The target is a putative 4-hydroxy-4-methyl-2-oxoglutarate aldolase.

Target sequence: MKLFPRVESDIPERLRQRLLEIEPATIGHYLHFGFMDPKIQPVFSNVKIVGSAFTVKAVANDSAIVHKAVSLAEEGDVLVIDRAGDRRHACVGEMVAYAAKVRKLAGIIIDGPSTDVQAIREMNFPVFSTGLSAVTTKLLGLDGEINTPVQCGGVCVHPGDLIFADDNGIVVLPGGINLNPLLDRCETSQRNEPGMKQKLDEGTPLSAITEVDRFFENN

Starting minibinder: SSEEEVQKRLEKYQRRKALAEKLAEKVSLDTEPEMNLNVLLIRLIKHLEFGIKRVDEVDKFIESSIDQYIRLIENYADENDMELGVDFFPDDD

Folding the sequences together gives this model.
């Protein structure tokens, strides 16, 4: 087993506050990389995550490393769990989610199933998974890694990366990125949406608003 | 890995990291293609940093990720008519 120190995201608090008013889908208008596979979904709706990646590699049917990780993670962290291809065994249920909530983690993201959906929904703690499973992992302590680079949903995630997610999906923003130009574009895009809706209400065709008619002028 | 294999791997990672850092310093963030290229370059640098830290061990995931990100960078730059001005794959060895 390989356990590395926690890495906190270097993205300033002011920029994290701007992200709370931005949707991952709006970032997706401008960035084409770092989005996890859409099969990784929130266990319940109306969720938001802005936090530092705390990475976990949990192999086979063994979740002992996950229980260790939730005990080492700190307020604002997001557990990002690489299941190494296991798609059957839920490594997070009520007890892990509750432990994470008590420690004020920002959420849990699993490239694999979760369980105890009603309890997790009731505690209102953000958990993303590939679906639900009634068969769970065991506490075997055979292998695992903490705070190493992992894959999750087809994206490589380093400890300390910024995890930004809502019901639409998950984007991973690397440490060291200058977010200001991206966030400026996203805020402008979101600010313009009501005016576009007003034009639609007034009868302007969407193709005129987005100017795509120019691609069809020769027809 | 032999000491020779470890040393070759270290030199390869260090060279690629220096190239990526030099390029990342020159790429502006003014346009969508430049922002995306910057994100890819920063990710590549982080992979190389981890590879250097663990150079004594062959890590198939990190090596595959480095190669994948270099190809993504080159393809994305070509698709957007951007000249990188660096060669990540000179005559290896």
């Amino acid at each position: 087993m390989k356990l590395f120190p926690r890495v906190e995201s270097d993205i300033p608090e002011r920029l994290r506050q701007r992200l709370l008013e931005i949707e991952p889908a709006t970032i997706g208008h401008y960035l084409h990389f770092g989005f996890m596979d859409p099969k990784i979904q929130p266990v319940f709706s109306n969720v938001k995550i802005v936090g530092s990646a705390f990475t976990v590699k949990a192999v086979a049917n063994d979740s002992a490393i996950v229980h260790k990780a939730v005990s080492l993670a700190e307020e604002g962290d997001v557990l990002v769990i690489d299941r190494a291809g296991d798609r059957r065994h839920a490594c997070v249920g009520e007890m892990v989610a509750y432990a994470a909530k008590v420690r004020k983690l920002a959420g849990i993201i699993i490239d694999g199933p979760s369980t105890d959906v009603q309890a997790i929904r009731e505690m209102n703690f953000p958990v993303f998974s590939t679906g639900l499973s009634a068969v769970t992992t065991k506490l075997l302590g055979l292998d695992g890694e903490i705070n190493t680079p992992v894959q999750c949903g087809g994206v490589c995630v380093h400890p300390g990366d910024l995890i930004f997610a809502d019901d639409n999906g998950i984007v991973v923003l690397p440490g060291g990125i200058n977010l200001n130009p991206l966030l400026d574009r996203c805020e402008t895009s979101q600010r313009n949406e009501p005016g576009m809706k007003q034009k639609l209400d007034e009868g302007t065709p969407l193709s005129a608003i987005t100017e795509v008619d120019r691609f069809f002028e020769n027809n | 890995s032999s000491e020779e294999e470890v040393q070759k791997r270290l030199e390869k990672y260090q060279r690629r990291k220096a190239l990526a850092e030099k390029l990342a310093e020159k790429v502006s963030l003014d346009t969508e293609p430049e922002m995306n290229l910057n994100v890819l370059l920063i990710r590549l640098i982080k992979h190389l940093e981890f590879g250097i830290k663990r150079v004594d061990e062959v890590d198939k995931f990190i090596e595959s990720s480095i190669d994948q990100y270099i190809r993504l960078i080159e393809n994305y730059a070509d698709e957007n008519d951007m000249e990188l001005g660096v060669d990540f794959f000179p005559d290896d060895d």

All structures and outcomes here are computed predictions, and real binding may differ.

Would the binder mutant R43Q+L72D+P90D be predicted to bind more weakly or more strongly than the reference (the best design so far, initially the starting one)?

Result: Much more weakly, most likely, so the edits are dropped. R43, in helix 2, lies against target H158 and P174 and forms a salt bridge with target D161. The shorter, neutral glutamine keeps only P174. Binder positions 72 and 90 make little or no contact, though an effect on the fold cannot be excluded.

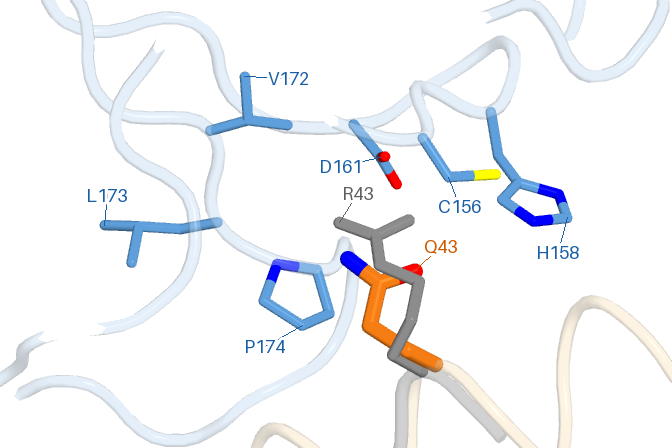
R43Q near target H158, D161 and P174, with the old side chain gray, the new one orange and target residues blue. In every panel, a dashed line is a polar contact in that particular model; only those that persist from model to model count as bonds in the text.

After M35L+I42A+Y69L, how well is the binder expected to bind?

Result: Probably far less well. In helix 2, M35 rests on target P181, L182 and R185, and I42 on target P174 and I177. The binder shifts and neither replacement holds a contact, suggesting lost hydrophobic packing. Binder position 69 also loses its faint touch on target C156.

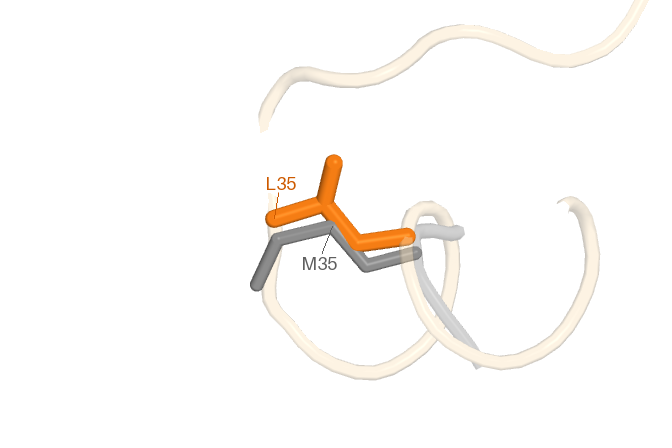
M35L, with the old binder laid onto the new pose.

Is M35E+V39I+I42L predicted to be affinity-enhancing, affinity-reducing or neutral?

Result: Strongly affinity-reducing in the model. Binder E35 trades its packing for a salt bridge with target R185. I39 retains valine's partners, but L42 loses target P174, and binder L29 leaves target N178 and P181. An exposed charge pair may be poor compensation for nonpolar contact.

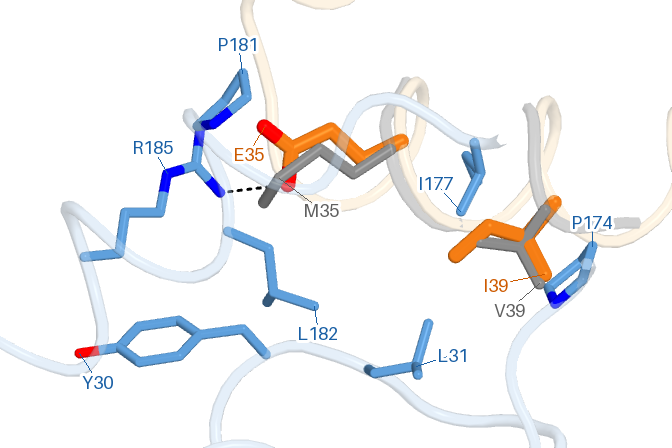
M35E and V39I among target L31, P174, I177, P181 and R185.

Is D30E+V58K a neutral change for predicted binding?

Result: Yes, about neutral, and the reference stays. Both edits are in loops. Binder residue 30 hydrogen-bonds to target R185 through backbone, which a longer side chain preserves, while residue 58 has no lasting contact either way.

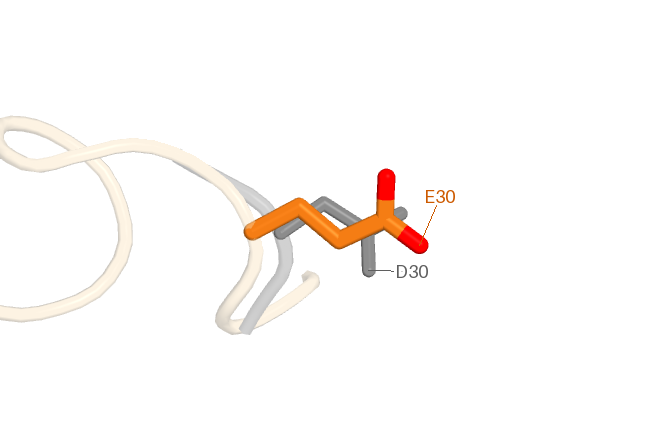
D30E, with no target residue near enough to draw.

After E32D+R43E+Y76I, does the modelled binder bind more or less avidly?

Result: Less avidly, it seems, and in a different pose. The shorter D32 loses glutamate's packing on target Y30 and hydrogen bond to target H32. Binder E43 touches target F33 and P174 but cannot pair with the acidic target D161. In helix 3, I76 gives up tyrosine's contact with target F33.

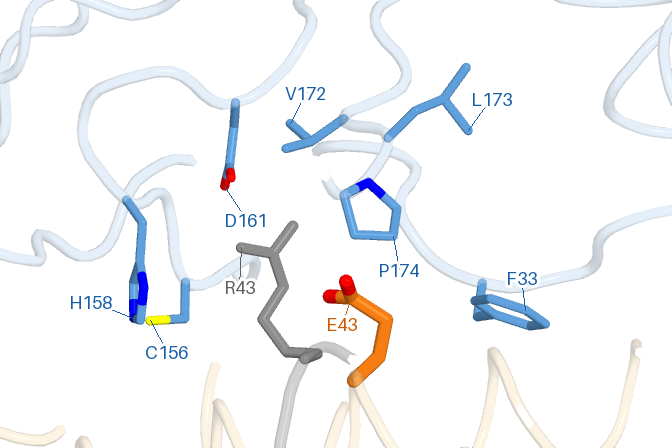
R43E near target F33, H158, D161 and P174.

Is predicted binding enhanced by K46Y+Y69L?

Result: No, it is greatly diminished. Binder K46, in helix 2, lies against target H158, where a rigid ring may fit less easily than a flexible chain. The mutant has no reliable pose, so contacts cannot settle the cause.

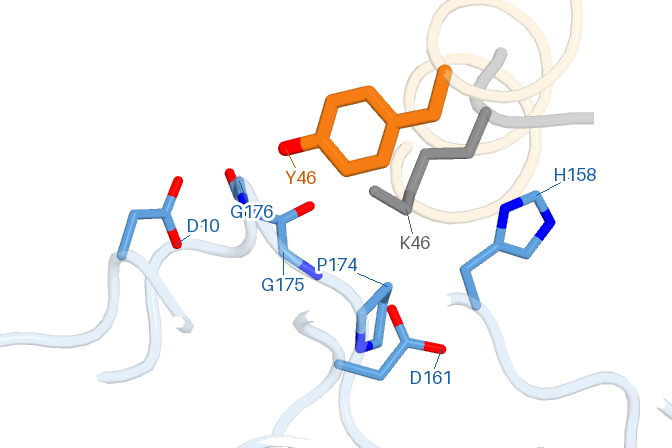
K46Y laid onto the earlier pose, near target H158, D161, P174 and G175.

Would E32K+K46H be expected to bind more weakly or more strongly than the reference?

Result: Much more weakly, most likely. Binder H46 still meets target H158, but the charge-reversed K32 loses target Y30 and H32. The pose moves, and binder D30 and M35 both release target R185. Repulsion between the new lysine and that arginine might contribute.

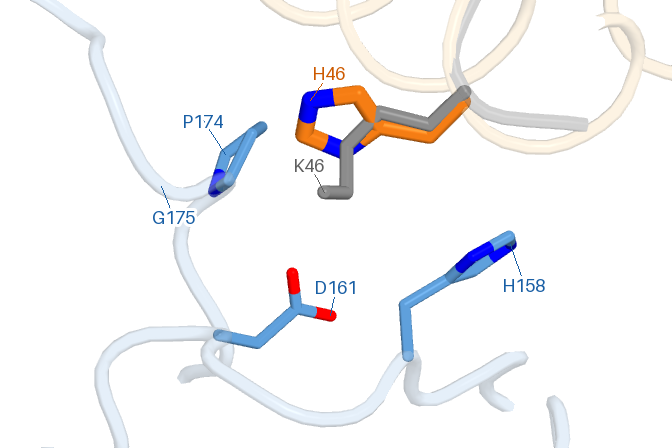
K46H near target H158, D161, P174 and G175.

How well should the binder bind after L40M+E57A?

Result: Probably much less well. Methionine keeps leucine's contact with target F33, but alanine removes the salt bridge from the binder's loop residue E57 to target K2. That loss may matter especially because binder R54 holds a like charge near the same lysine. Binder R43 gains a hydrogen bond to the target's C156 backbone, apparently too little to compensate.

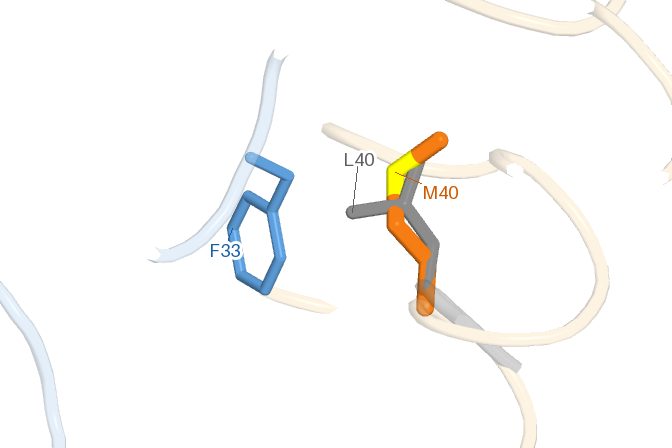
L40M beside target F33.

How would the model class D30E+F50W: affinity-enhancing, affinity-reducing or neutral?

Result: Affinity-enhancing in the model, and this mutant becomes the reference. In helix 2, tryptophan keeps phenylalanine's packing on target T148 and P149, and its larger ring system also reaches target F4. Binder E30 retains the backbone bond and was part of a neutral pair earlier, so the added aromatic surface is the likelier cause.

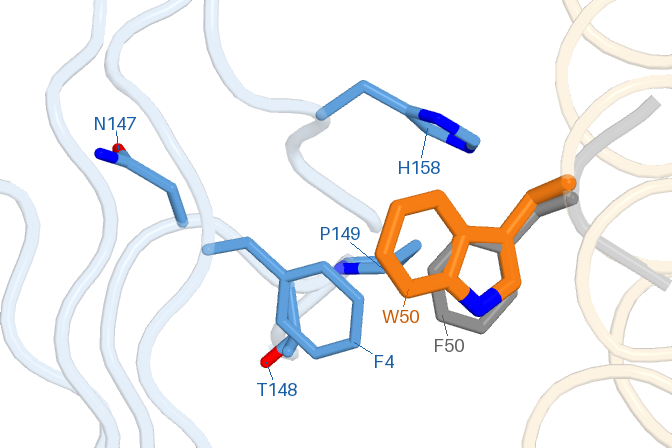
F50W near target F4, T148 and P149.

Is M35L+W50F neutral as far as computed binding goes?

Result: No, it is predicted to be detrimental. Restoring phenylalanine gives up target F4, while binder L35 touches only target L182, losing P181 and R185. Either loss could contribute.

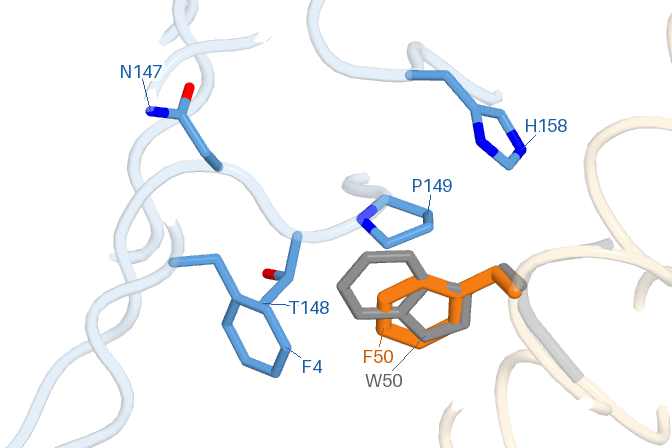
W50F near target F4, T148 and P149.

After E32Q+K46L, is the binder predicted to bind more or less avidly?

Result: Far less avidly, it seems. Glutamine still hydrogen-bonds to target H32 but leaves target Y30. Leucine only grazes the area where lysine rested on target H158 and G175. Contacts with target R185 and I177 also disappear. Both edits remove a charge, so electrostatics may matter alongside fit.

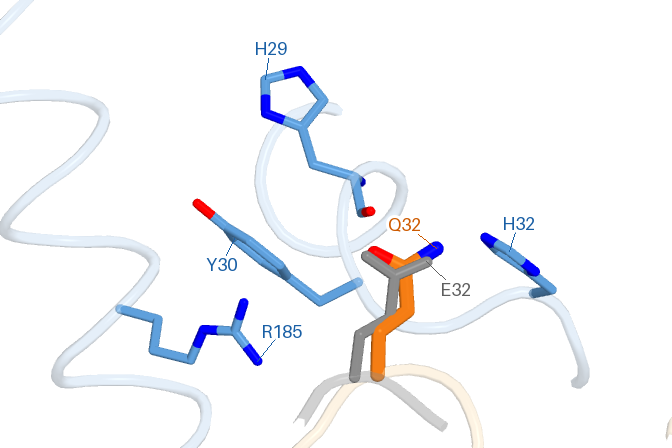
E32Q near target Y30, H32 and R185.

Does L29V+F61Y enhance predicted binding?

Result: No, it is essentially unaltered, and neither edit is kept. In helix 3, tyrosine preserves the ring's packing on target P149, V150, Q151 and C156 and adds a hydrogen bond to the V150 backbone. The smaller loop residue V29 keeps target P181 but loses N178. These changes may cancel, or both may be minor.

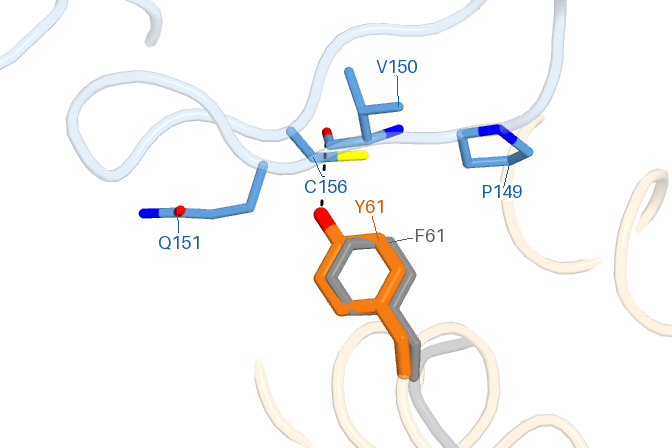
F61Y against target P149, V150, Q151 and C156.

Would the model have M35I+V58K+S65T bind more weakly or more strongly than the reference?

Result: More strongly, most likely, and all these edits pass into the new reference. In helix 3, threonine's extra methyl plausibly turns a glancing touch on target C156 into steady packing, and binder W50 now also meets target H158. However, binder I35 keeps only target P181, K58 has no steady partner, and binder H47 and I62 lose target C156 and P149, respectively. The contacts only partly explain the gain, and no single edit can be credited.

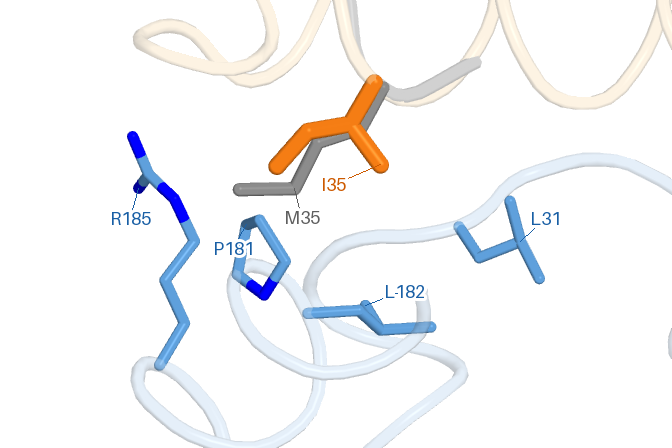
M35I near target L31, P181, L182 and R185.

After V39I+R43Y+F61I, how well is the binder expected to bind?

Result: Probably far less well. In this reference, binder R43 hydrogen-bonds to the target's V172 backbone and touches P174. Tyrosine does the same, and I39 also keeps its partners. Binder I61, however, loses the whole patch that phenylalanine covered, suggesting that a ring is needed there. Binder I35 and W50 lose contacts too, despite a new salt bridge from K46 to target D161.

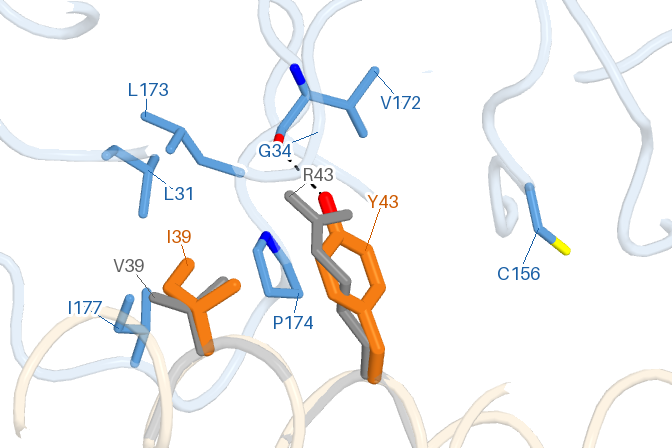
R43Y and V39I near target L31, V172, P174 and I177.

Is K46T+W50F expected to enhance affinity, reduce it or be neutral?

Result: It is predicted to reduce affinity sharply. Binder W50 spans target F4, T148, P149, H158 and P159, whereas phenylalanine just brushes H158, again suggesting that ring size matters. Threonine exchanges target G175 for H158, and binder R54 loses its salt bridge with target E145.

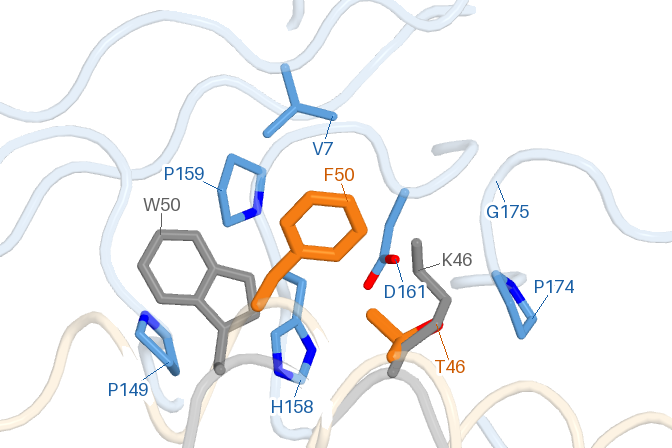
W50F and K46T near target P149, H158, P159 and G175.

Is N36T+K46G+Y76D a neutral change in the model?

Result: No, it is predicted to be very detrimental, with no dependable pose. In helix 2, N36 hydrogen-bonds to the backbone of target Y30 and H32, a geometry that threonine probably cannot match. Glycine could loosen that helix, and aspartate is a poor substitute for tyrosine against target F33. These explanations remain untested individually.

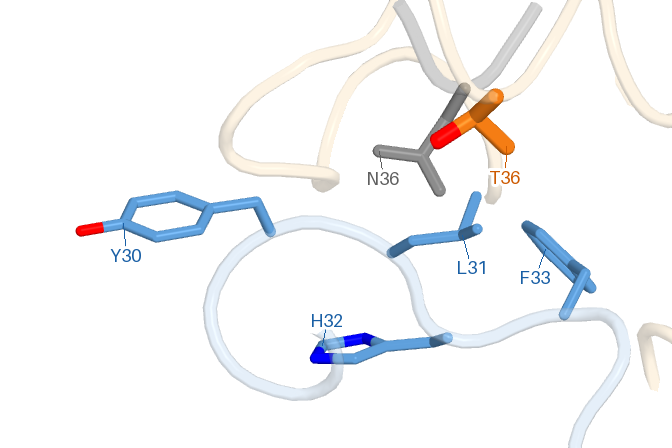
N36T beside target Y30, L31, H32 and F33.

After E30I+R43A+K46R, does the modelled binder bind more or less avidly?

Result: Much less avidly, it seems. Binder R46 gains a salt bridge with target D161 and hydrogen bonds to the backbone of target P159 and G175. Yet A43 loses the bond to target V172, I30 hardly reaches target R185, and binder W50 leaves target H158 and P159. The new polar contacts apparently do not offset these losses.

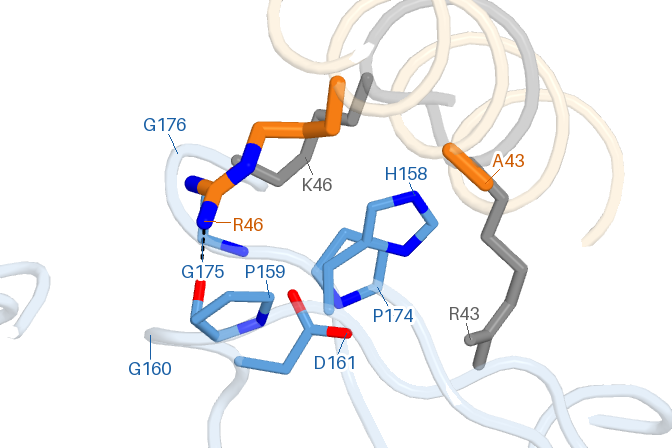
K46R and R43A near target P159, D161, P174 and G175.

The best design overall carries D30E+M35I+F50W+V58K+S65T. It has a confidently modelled interface and is predicted to bind far better than the starting binder.

Final sequence: SSEEEVQKRLEKYQRRKALAEKLAEKVSLETEPEINLNVLLIRLIKHLEWGIKRVDEKDKFIESTIDQYIRLIENYADENDMELGVDFFPDDD

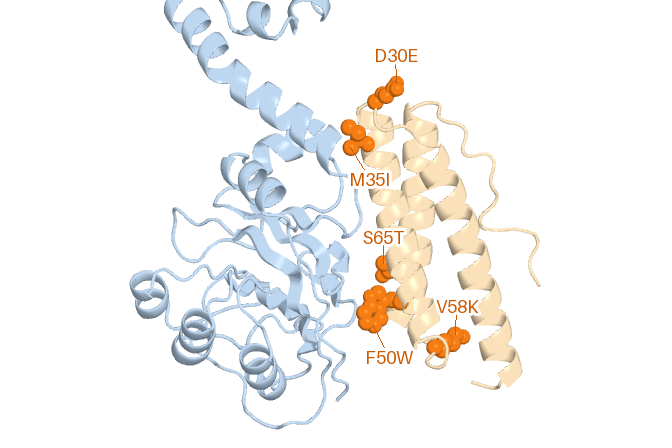
The final complex, with the target pale blue, the binder pale orange and side chains changed from the start as orange spheres.

The predictions favor broad aromatic packing: tryptophan at binder position 50, across target F4, P149 and H158, and phenylalanine or tyrosine at 61, with T65 nearby on target C156. They also favor nonpolar side chains along helix 2, with I35 on target P181, V39 and I42 around target P174, and L40 joining helix 3's Y76 on target F33.

The favored polar residues are binder E32 and N36 at the target's Y30–H32 loop, the long, basic R43 and K46 near target P174, and E57 opposite target K2. Every mutant altering these is predicted to bind less well, although each carries other edits too. Binder position 58 appears tolerant, and position 30 accepts either acidic residue. The predictions argue against shrinking the aromatic anchors, removing or reversing those charges, and giving up existing packing to gain a salt bridge.